# Mutations in a nanobody designed against a MaoC dehydratase-like protein

The target is a MaoC dehydratase-like protein from Actinomycetes, or possibly one domain of it: MNPHRSAALPEAGTALPGREFVVSRSDLIRYAGASRDYNPIHWSDRIARRSGLPGVVAHGMLTMSLAVRTVTEWAGPEATVVDYRASFANPVVVPDDDGVTLSVTATVAEHLGEDRIRFRLSVRLGDSKVLTKSYVVIQLRRAS

The starting binder is a nanobody (VHH) of 112 residues: EVQLVESGGGLVQAGGSLRLSCVASGIDVENALLAWYRQPPGNERDWVATIYNDWIRYADSVKGRFTVSRDNAKNTLYLQMNSLEPEDTATYYCWDLDRQIWGQGTLVTVSS

A model of the two together, with the target as the first chain:
Amino acid sequence: MNPHRSAALPEAGTALPGREFVVSRSDLIRYAGASRDYNPIHWSDRIARRSGLPGVVAHGMLTMSLAVRTVTEWAGPEATVVDYRASFANPVVVPDDDGVTLSVTATVAEHLGEDRIRFRLSVRLGDSKVLTKSYVVIQLRRAS
Amino acid sequence: EVQLVESGGGLVQAGGSLRLSCVASGIDVENALLAWYRQPPGNERDWVATIYNDWIRYADSVKGRFTVSRDNAKNTLYLQMNSLEPEDTATYYCWDLDRQIWGQGTLVTVSS
Repeated sequence: MNPHRSAALPEAGTALPGREFVVSRSDLIRYAGASRDYNPIHWSDRIARRSGLPGVVAHGMLTMSLAVRTVTEWAGPEATVVDYRASFANPVVVPDDDGVTLSVTATVAEHLGEDRIRFRLSVRLGDSKVLTKSYVVIQLRRAS
Repeated sequence: EVQLVESGGGLVQAGGSLRLSCVASGIDVENALLAWYRQPPGNERDWVATIYNDWIRYADSVKGRFTVSRDNAKNTLYLQMNSLEPEDTATYYCWDLDRQIWGQGTLVTVSS
């Protein structure tokens, strides 16, 4: 029996390896098709600016899906997201160029028992916060 | 279901003030991408202000006179309008940009 079979889980306060994700106009087009969310603030600079936005913005759900990958890819394919809450502090403006880079950090907030861990998520675009007061709860193994 | 209900409109003299309210249900105002629009009589709707948590932007025509705020406990978005001019006469609407939901509007009339 390998004594490392049940490797120790990270303690509260531990940050997972940080992740970066590039988001481009092509990614927004792909996501619009996949989600069927065709709201023109995600593809028309004219309409976005007429709504007071600086330009085309990423779908909030796309940003959330990228952010949570920091935890789910660490946790592995058998892990399940059991709760996810996000609050947006700034829109993710995506210029008509090579795109923008989101920086994601997930930190263990607490262990909830039953192989569940709450992570606090931080998403930034340069110096601007994109997500604030956000967390995800992962269940690491299936209940029997 | 999401609903937005505006109130606080009325008749006011030029130079006066009004505060409009937009009470939301089915969403949390704190987490929503919301805007104020206005429709002057016989004209199209014009953008007034957008709020996304602490990120707030105003149309040039209202900067310095109008202020957006919210009360998360009452789930309400506010538009404080000061130094009103006859050109501010319009029906004012609250809009959820992501869900593309309008309120019913509240009429503001500014007399000379």

The site on the target has two main parts. One comprises Asn39 to His42 and Arg50 to Pro54, where helices meet loops. The other is the strand from Ala86 to Phe88 and the loop that follows it to Pro91, with Lys129, Thr132 and Lys133 nearby. The nanobody meets this surface with all three CDRs and with framework residues Tyr37 and Trp47. Numbering is sequential along each chain and follows no antibody scheme.

All structures and binding outcomes here are computed, and none comes from an experiment. Each design adds one mutation to the working design, the best so far, and is compared with it.

(1) Phenylalanine in place of Asn53, in CDR2, is predicted to destabilize the complex greatly. The asparagine lies against target Phe88 and hydrogen-bonds to its backbone, whereas the mutant cannot be placed reliably on the target. A large ring probably does not fit so close to the strand. The starting sequence remains the working design.

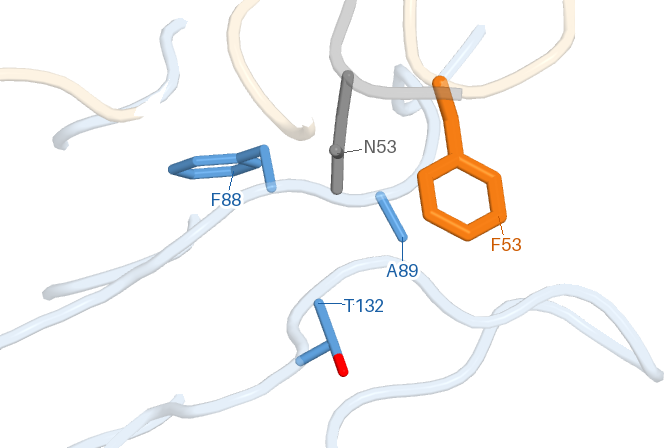
Phenylalanine in place of binder Asn53 near target Phe88, Ala89 and Thr132, with the old side chain gray, the new one orange and the target's residues blue. These views use one predicted model apiece and draw its polar contacts as dashes; the text goes by what most predictions agree on, which may be fewer bonds.

(2) With phenylalanine in place of Trp55, in CDR2, the predicted effect is positive. Both rings rest on target Leu53, Pro54 and Pro91, a nonpolar patch. In addition, binder Asn53 now touches target Ala89, and binder Asp54 forms a backbone-to-backbone hydrogen bond with that alanine. The smaller ring may let CDR2 settle closer while still covering the patch. This becomes the working design.

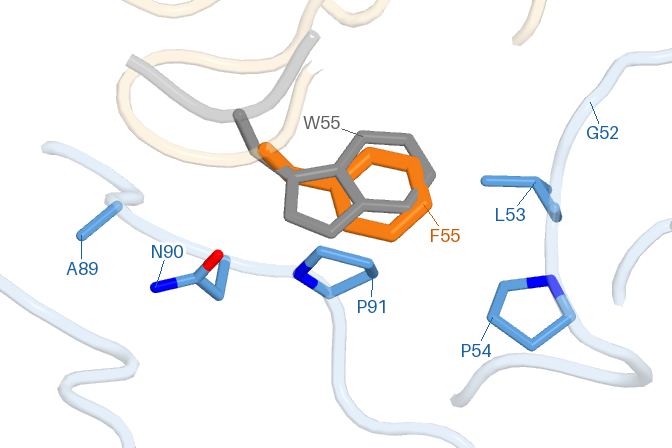
Phenylalanine in place of binder Trp55, with target Leu53, Pro54, Ala89 and Pro91.

(3) Glutamine in place of Asn31, in CDR1, has a negative predicted effect. The hydrogen bond to target Ser87 gives way to one with the backbone of target Ala86, and binder Glu30 loses its salt bridge to target Lys133. New contacts from binder Asp54 and Phe55 to target Ala89 do not compensate. The longer side chain may displace CDR1, and the mutation is dropped.

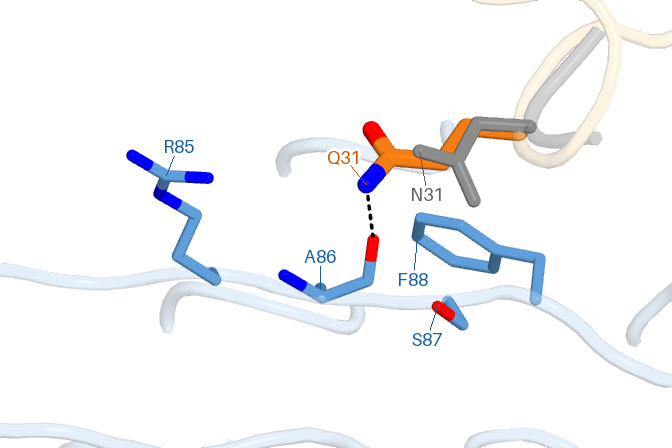
Glutamine in place of binder Asn31, with target Arg85 to Phe88.

(4) Arginine in place of Gln100, in CDR3, is predicted to stabilize the complex. Glutamine touches only target Asn39, while arginine also reaches Pro40, and binder Asp54 gains contact with target Ala89. No salt bridge appears, so the benefit may come from length more than charge. The arginine is carried forward alongside Phe55.

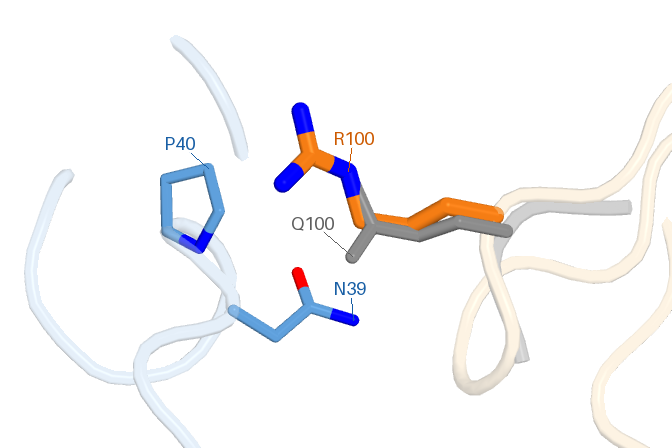
Arginine in place of binder Gln100, with target Asn39 and Pro40.

(5) For tyrosine in place of Leu97, in CDR3, the predicted effect is strongly negative. Leucine lies against target Ser51 and Leu53, with its backbone hydrogen-bonded to target Asn39. The mutant has no dependable binding position, which suggests that the space suits a branched aliphatic group but not a long, rigid ring. Leu97 stays.

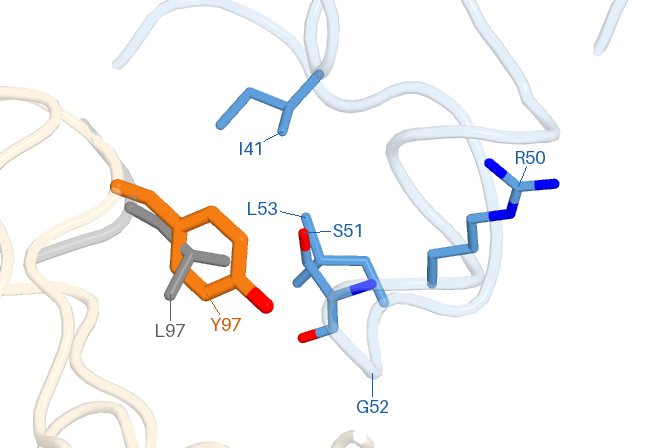
Tyrosine in place of binder Leu97, overlaid on the earlier design's pose, with target Ile41, Ser51 and Leu53.

(6) Tyrosine in place of Arg57, in CDR2, is predicted to destabilize the complex severely. The arginine only grazes target Gly52 and Pro54, yet the mutant's placement is uncertain. Such light contacts do not explain so large a loss. The working design is unchanged.

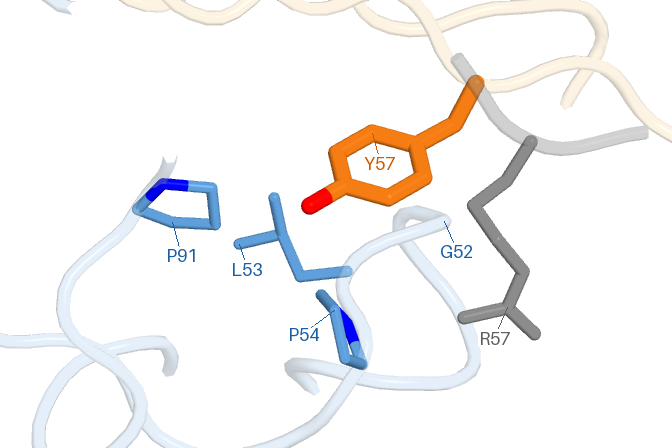
Tyrosine in place of binder Arg57, with target Gly52, Leu53, Pro54 and Pro91.

(7) A large predicted destabilization follows from tyrosine in place of Thr50, in CDR2. Threonine hydrogen-bonds to the backbone of target Ser51, and with tyrosine no reliable arrangement of the two proteins emerges. Both side chains carry a hydroxyl, but tyrosine holds it much farther out and probably crowds the end of the target's helix. Threonine is retained.

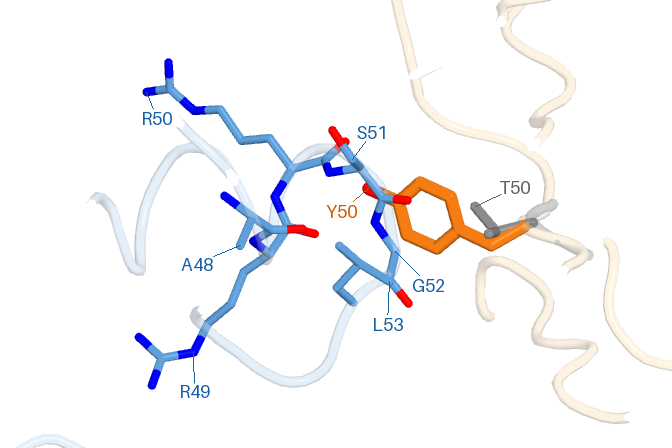
Tyrosine in place of binder Thr50, overlaid on the earlier design's pose, with target Arg50 to Leu53.

(8) Aspartate in place of Asn31 leaves predicted stability essentially unchanged. Similar in size and shape to asparagine, it keeps the hydrogen bond to target Ser87, and its charge appears to be tolerated. Binder Trp47 gains a hydrogen bond to the backbone of target Ser51, without a net advantage. The mutation is not adopted.

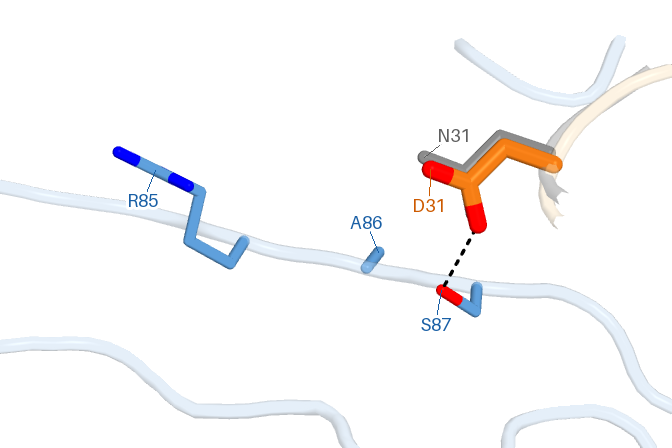
Aspartate in place of binder Asn31, with target Arg85, Ala86 and Ser87.

(9) The predicted effect of leucine in place of Tyr52, in CDR2, is positive. Leucine keeps the tyrosine's contacts with target Phe88, Asn90 and Pro91 and adds Ala89, so a compact nonpolar group seems to follow this loop more closely. Binder Trp47 also bonds to the backbone of target Ser51, although that bond brought no net gain in design 8. Leu52 joins Phe55 and Arg100 in the working design.

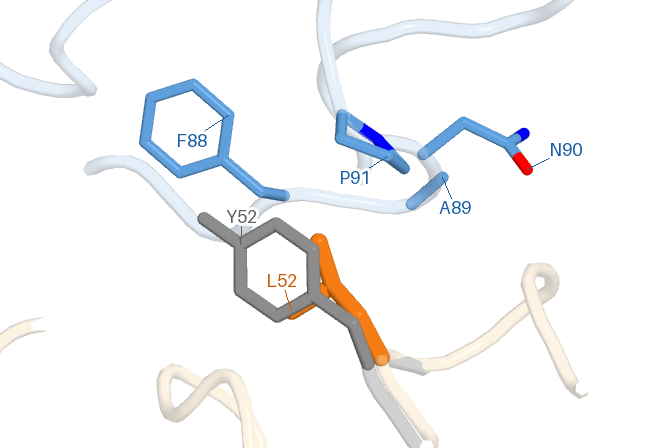
Leucine in place of binder Tyr52, with target Phe88, Ala89, Asn90 and Pro91.

(10) Glycine in place of Asp54, in CDR2, is predicted to destabilize the complex. Aspartate rests on target Ala89 and pairs with it backbone to backbone, while glycine only brushes target Ala89 and Asn90. Glycine could make the same backbone bond, so its loss suggests that added flexibility unsettles the turn. Asp54 is kept.

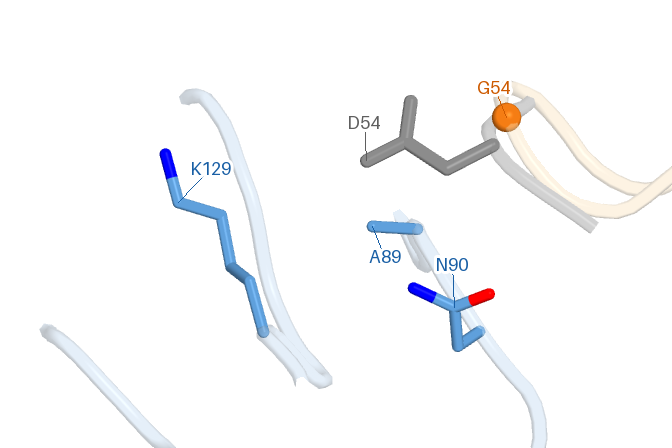
Glycine in place of binder Asp54, with target Ala89, Asn90 and Lys129.

(11) With serine in place of Asn31, the predicted effect is neutral. The hydrogen bond and packing with target Ser87 disappear, and serine makes no lasting contact of its own. That bond therefore seems dispensable, and the penalty for glutamine more likely reflects its length or the lost salt bridge. The working design keeps asparagine.

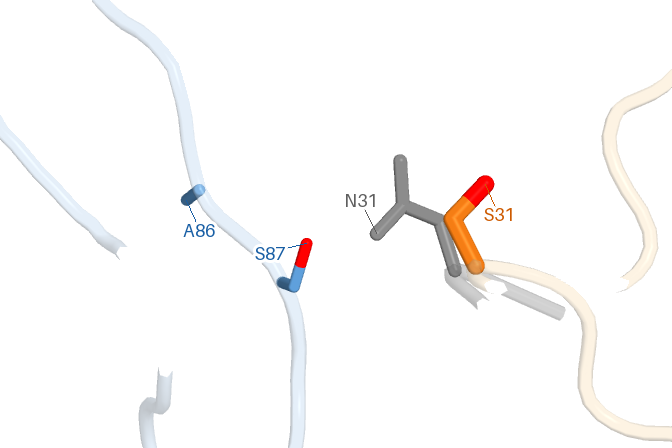
Serine in place of binder Asn31, with target Ala86 and Ser87.

(12) Lysine in place of Phe55 has a strongly negative predicted effect. Phenylalanine covers target Leu53, Pro54, Asn90 and Pro91 and makes a backbone bond to Ala89; lysine retains only the Asn90 contact. Binder Asn53 also leaves target Phe88, and binder Trp47 loses its bond to target Ser51. A new bond from binder Arg57 to the backbone of target Gly52 does not make up for these losses. A charged, flexible chain appears unable to anchor CDR2 on the nonpolar patch, and it is discarded.

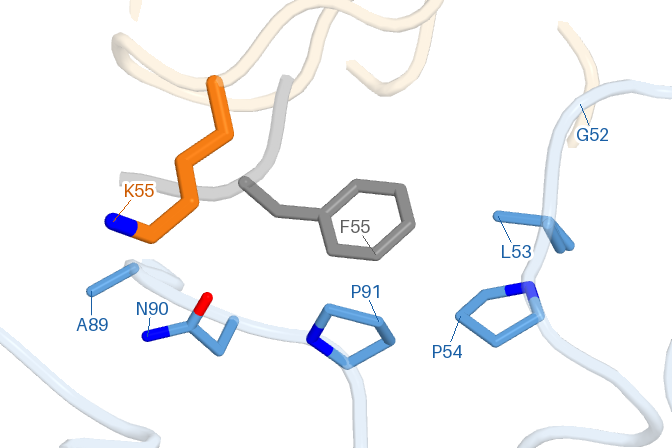
Lysine in place of binder Phe55, with target Leu53, Pro54, Asn90 and Pro91.

(13) Glutamate in place of Leu33, in CDR1, is predicted to destabilize the complex sharply. The leucine meets target Leu53 in a hydrophobic contact, and without it the model finds no convincing bound arrangement. Burying a carboxylate against a nonpolar side chain is the likely cost. The mutation is set aside.

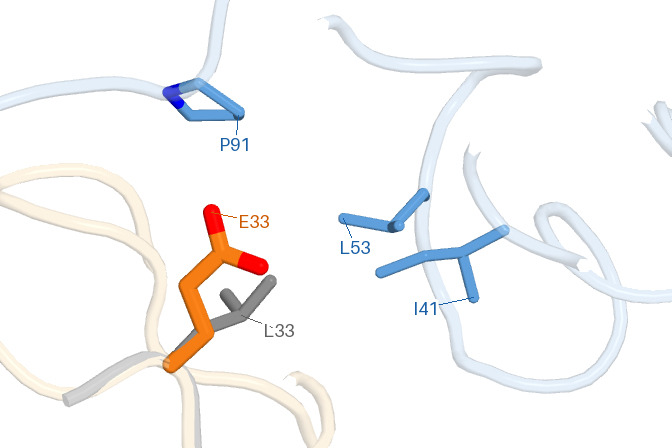
Glutamate in place of binder Leu33, overlaid on the earlier design's pose, with target Ile41, Leu53 and Pro91.

(14) For tyrosine in place of Leu33, the predicted effect is negative, though less so than for glutamate. The ring contacts target Pro91 instead of target Leu53, and binder Leu52 loses its own contact with that proline. Tyrosine seems to compete with a neighbour for surface, implying that size matters here as well as polarity. Leu33 remains.

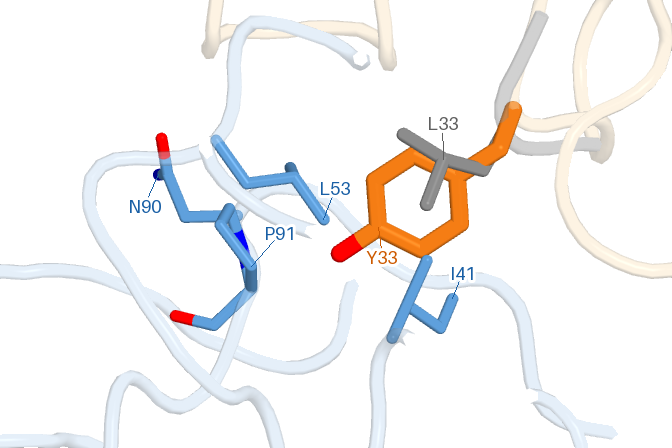
Tyrosine in place of binder Leu33, with target Ile41, Leu53, Asn90 and Pro91.

(15) Histidine in place of Phe55 is predicted to destabilize the complex greatly. Phenylalanine spans the patch around target Leu53, Pro54 and Pro91, but the histidine mutant cannot be positioned with confidence. Since tryptophan is accommodated and lysine fares badly, the position appears to need a hydrophobic face, which this small polar ring supplies poorly. Phenylalanine stays.

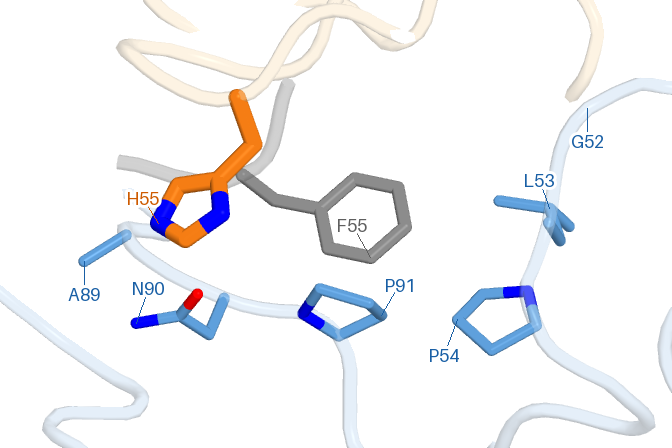
Histidine in place of binder Phe55, with target Leu53, Pro54, Asn90 and Pro91.

(16) Aspartate in place of Asn53 makes no appreciable difference to predicted stability. It keeps the contact with target Ala89 but loses both the packing on target Phe88 and the hydrogen bond to its backbone. Together with design 1, this suggests that small size matters more here than that bond. The working design is unchanged.

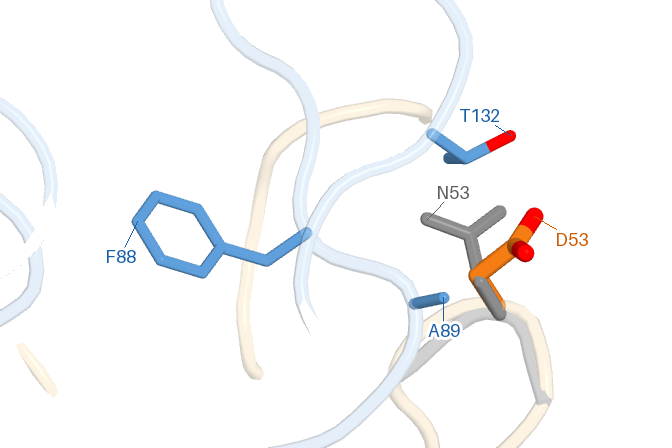
Aspartate in place of binder Asn53, with target Phe88, Ala89 and Thr132.

The best design overall is design 9, with leucine in place of Tyr52, phenylalanine in place of Trp55 and arginine in place of Gln100. Its interface is modelled with confidence, and its complex is predicted to be much more stable than the starting one.

Its sequence is: EVQLVESGGGLVQAGGSLRLSCVASGIDVENALLAWYRQPPGNERDWVATILNDFIRYADSVKGRFTVSRDNAKNTLYLQMNSLEPEDTATYYCWDLDRRIWGQGTLVTVSS

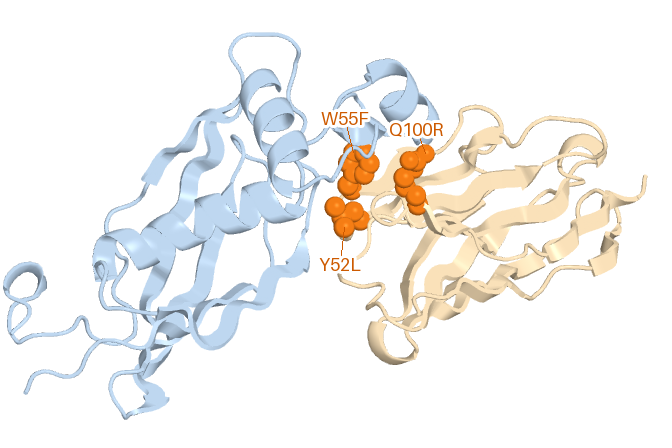
The whole final complex, with the target pale blue, the binder pale orange and the side chains that differ from the start as orange spheres.

Against this target, the predictions favor close-fitting hydrophobic side chains over the surface around target Leu53, Pro54 and Pro91: phenylalanine at binder position 55 and leucine at 33, 52 and 97. Polar contacts surround this core. Binder Tyr37, Trp47 and Thr50 hydrogen-bond to target Arg50 or Ser51, the backbones of binder 54 and 55 to target Ala89, and those of binder 97 and 98 to target Asn39, while binder Glu30 pairs with target Lys133. Several of these residues were never mutated, so their individual worth is unknown.

At the edges, the predictions favor arginine at binder position 100, where it reaches target Pro40, and accept small polar residues at 31 and 53. They disfavor tyrosine at 33, 50, 52, 57 and 97, phenylalanine at 53, glutamine at 31, glycine at 54, and charged or strongly polar side chains at 33 and 55.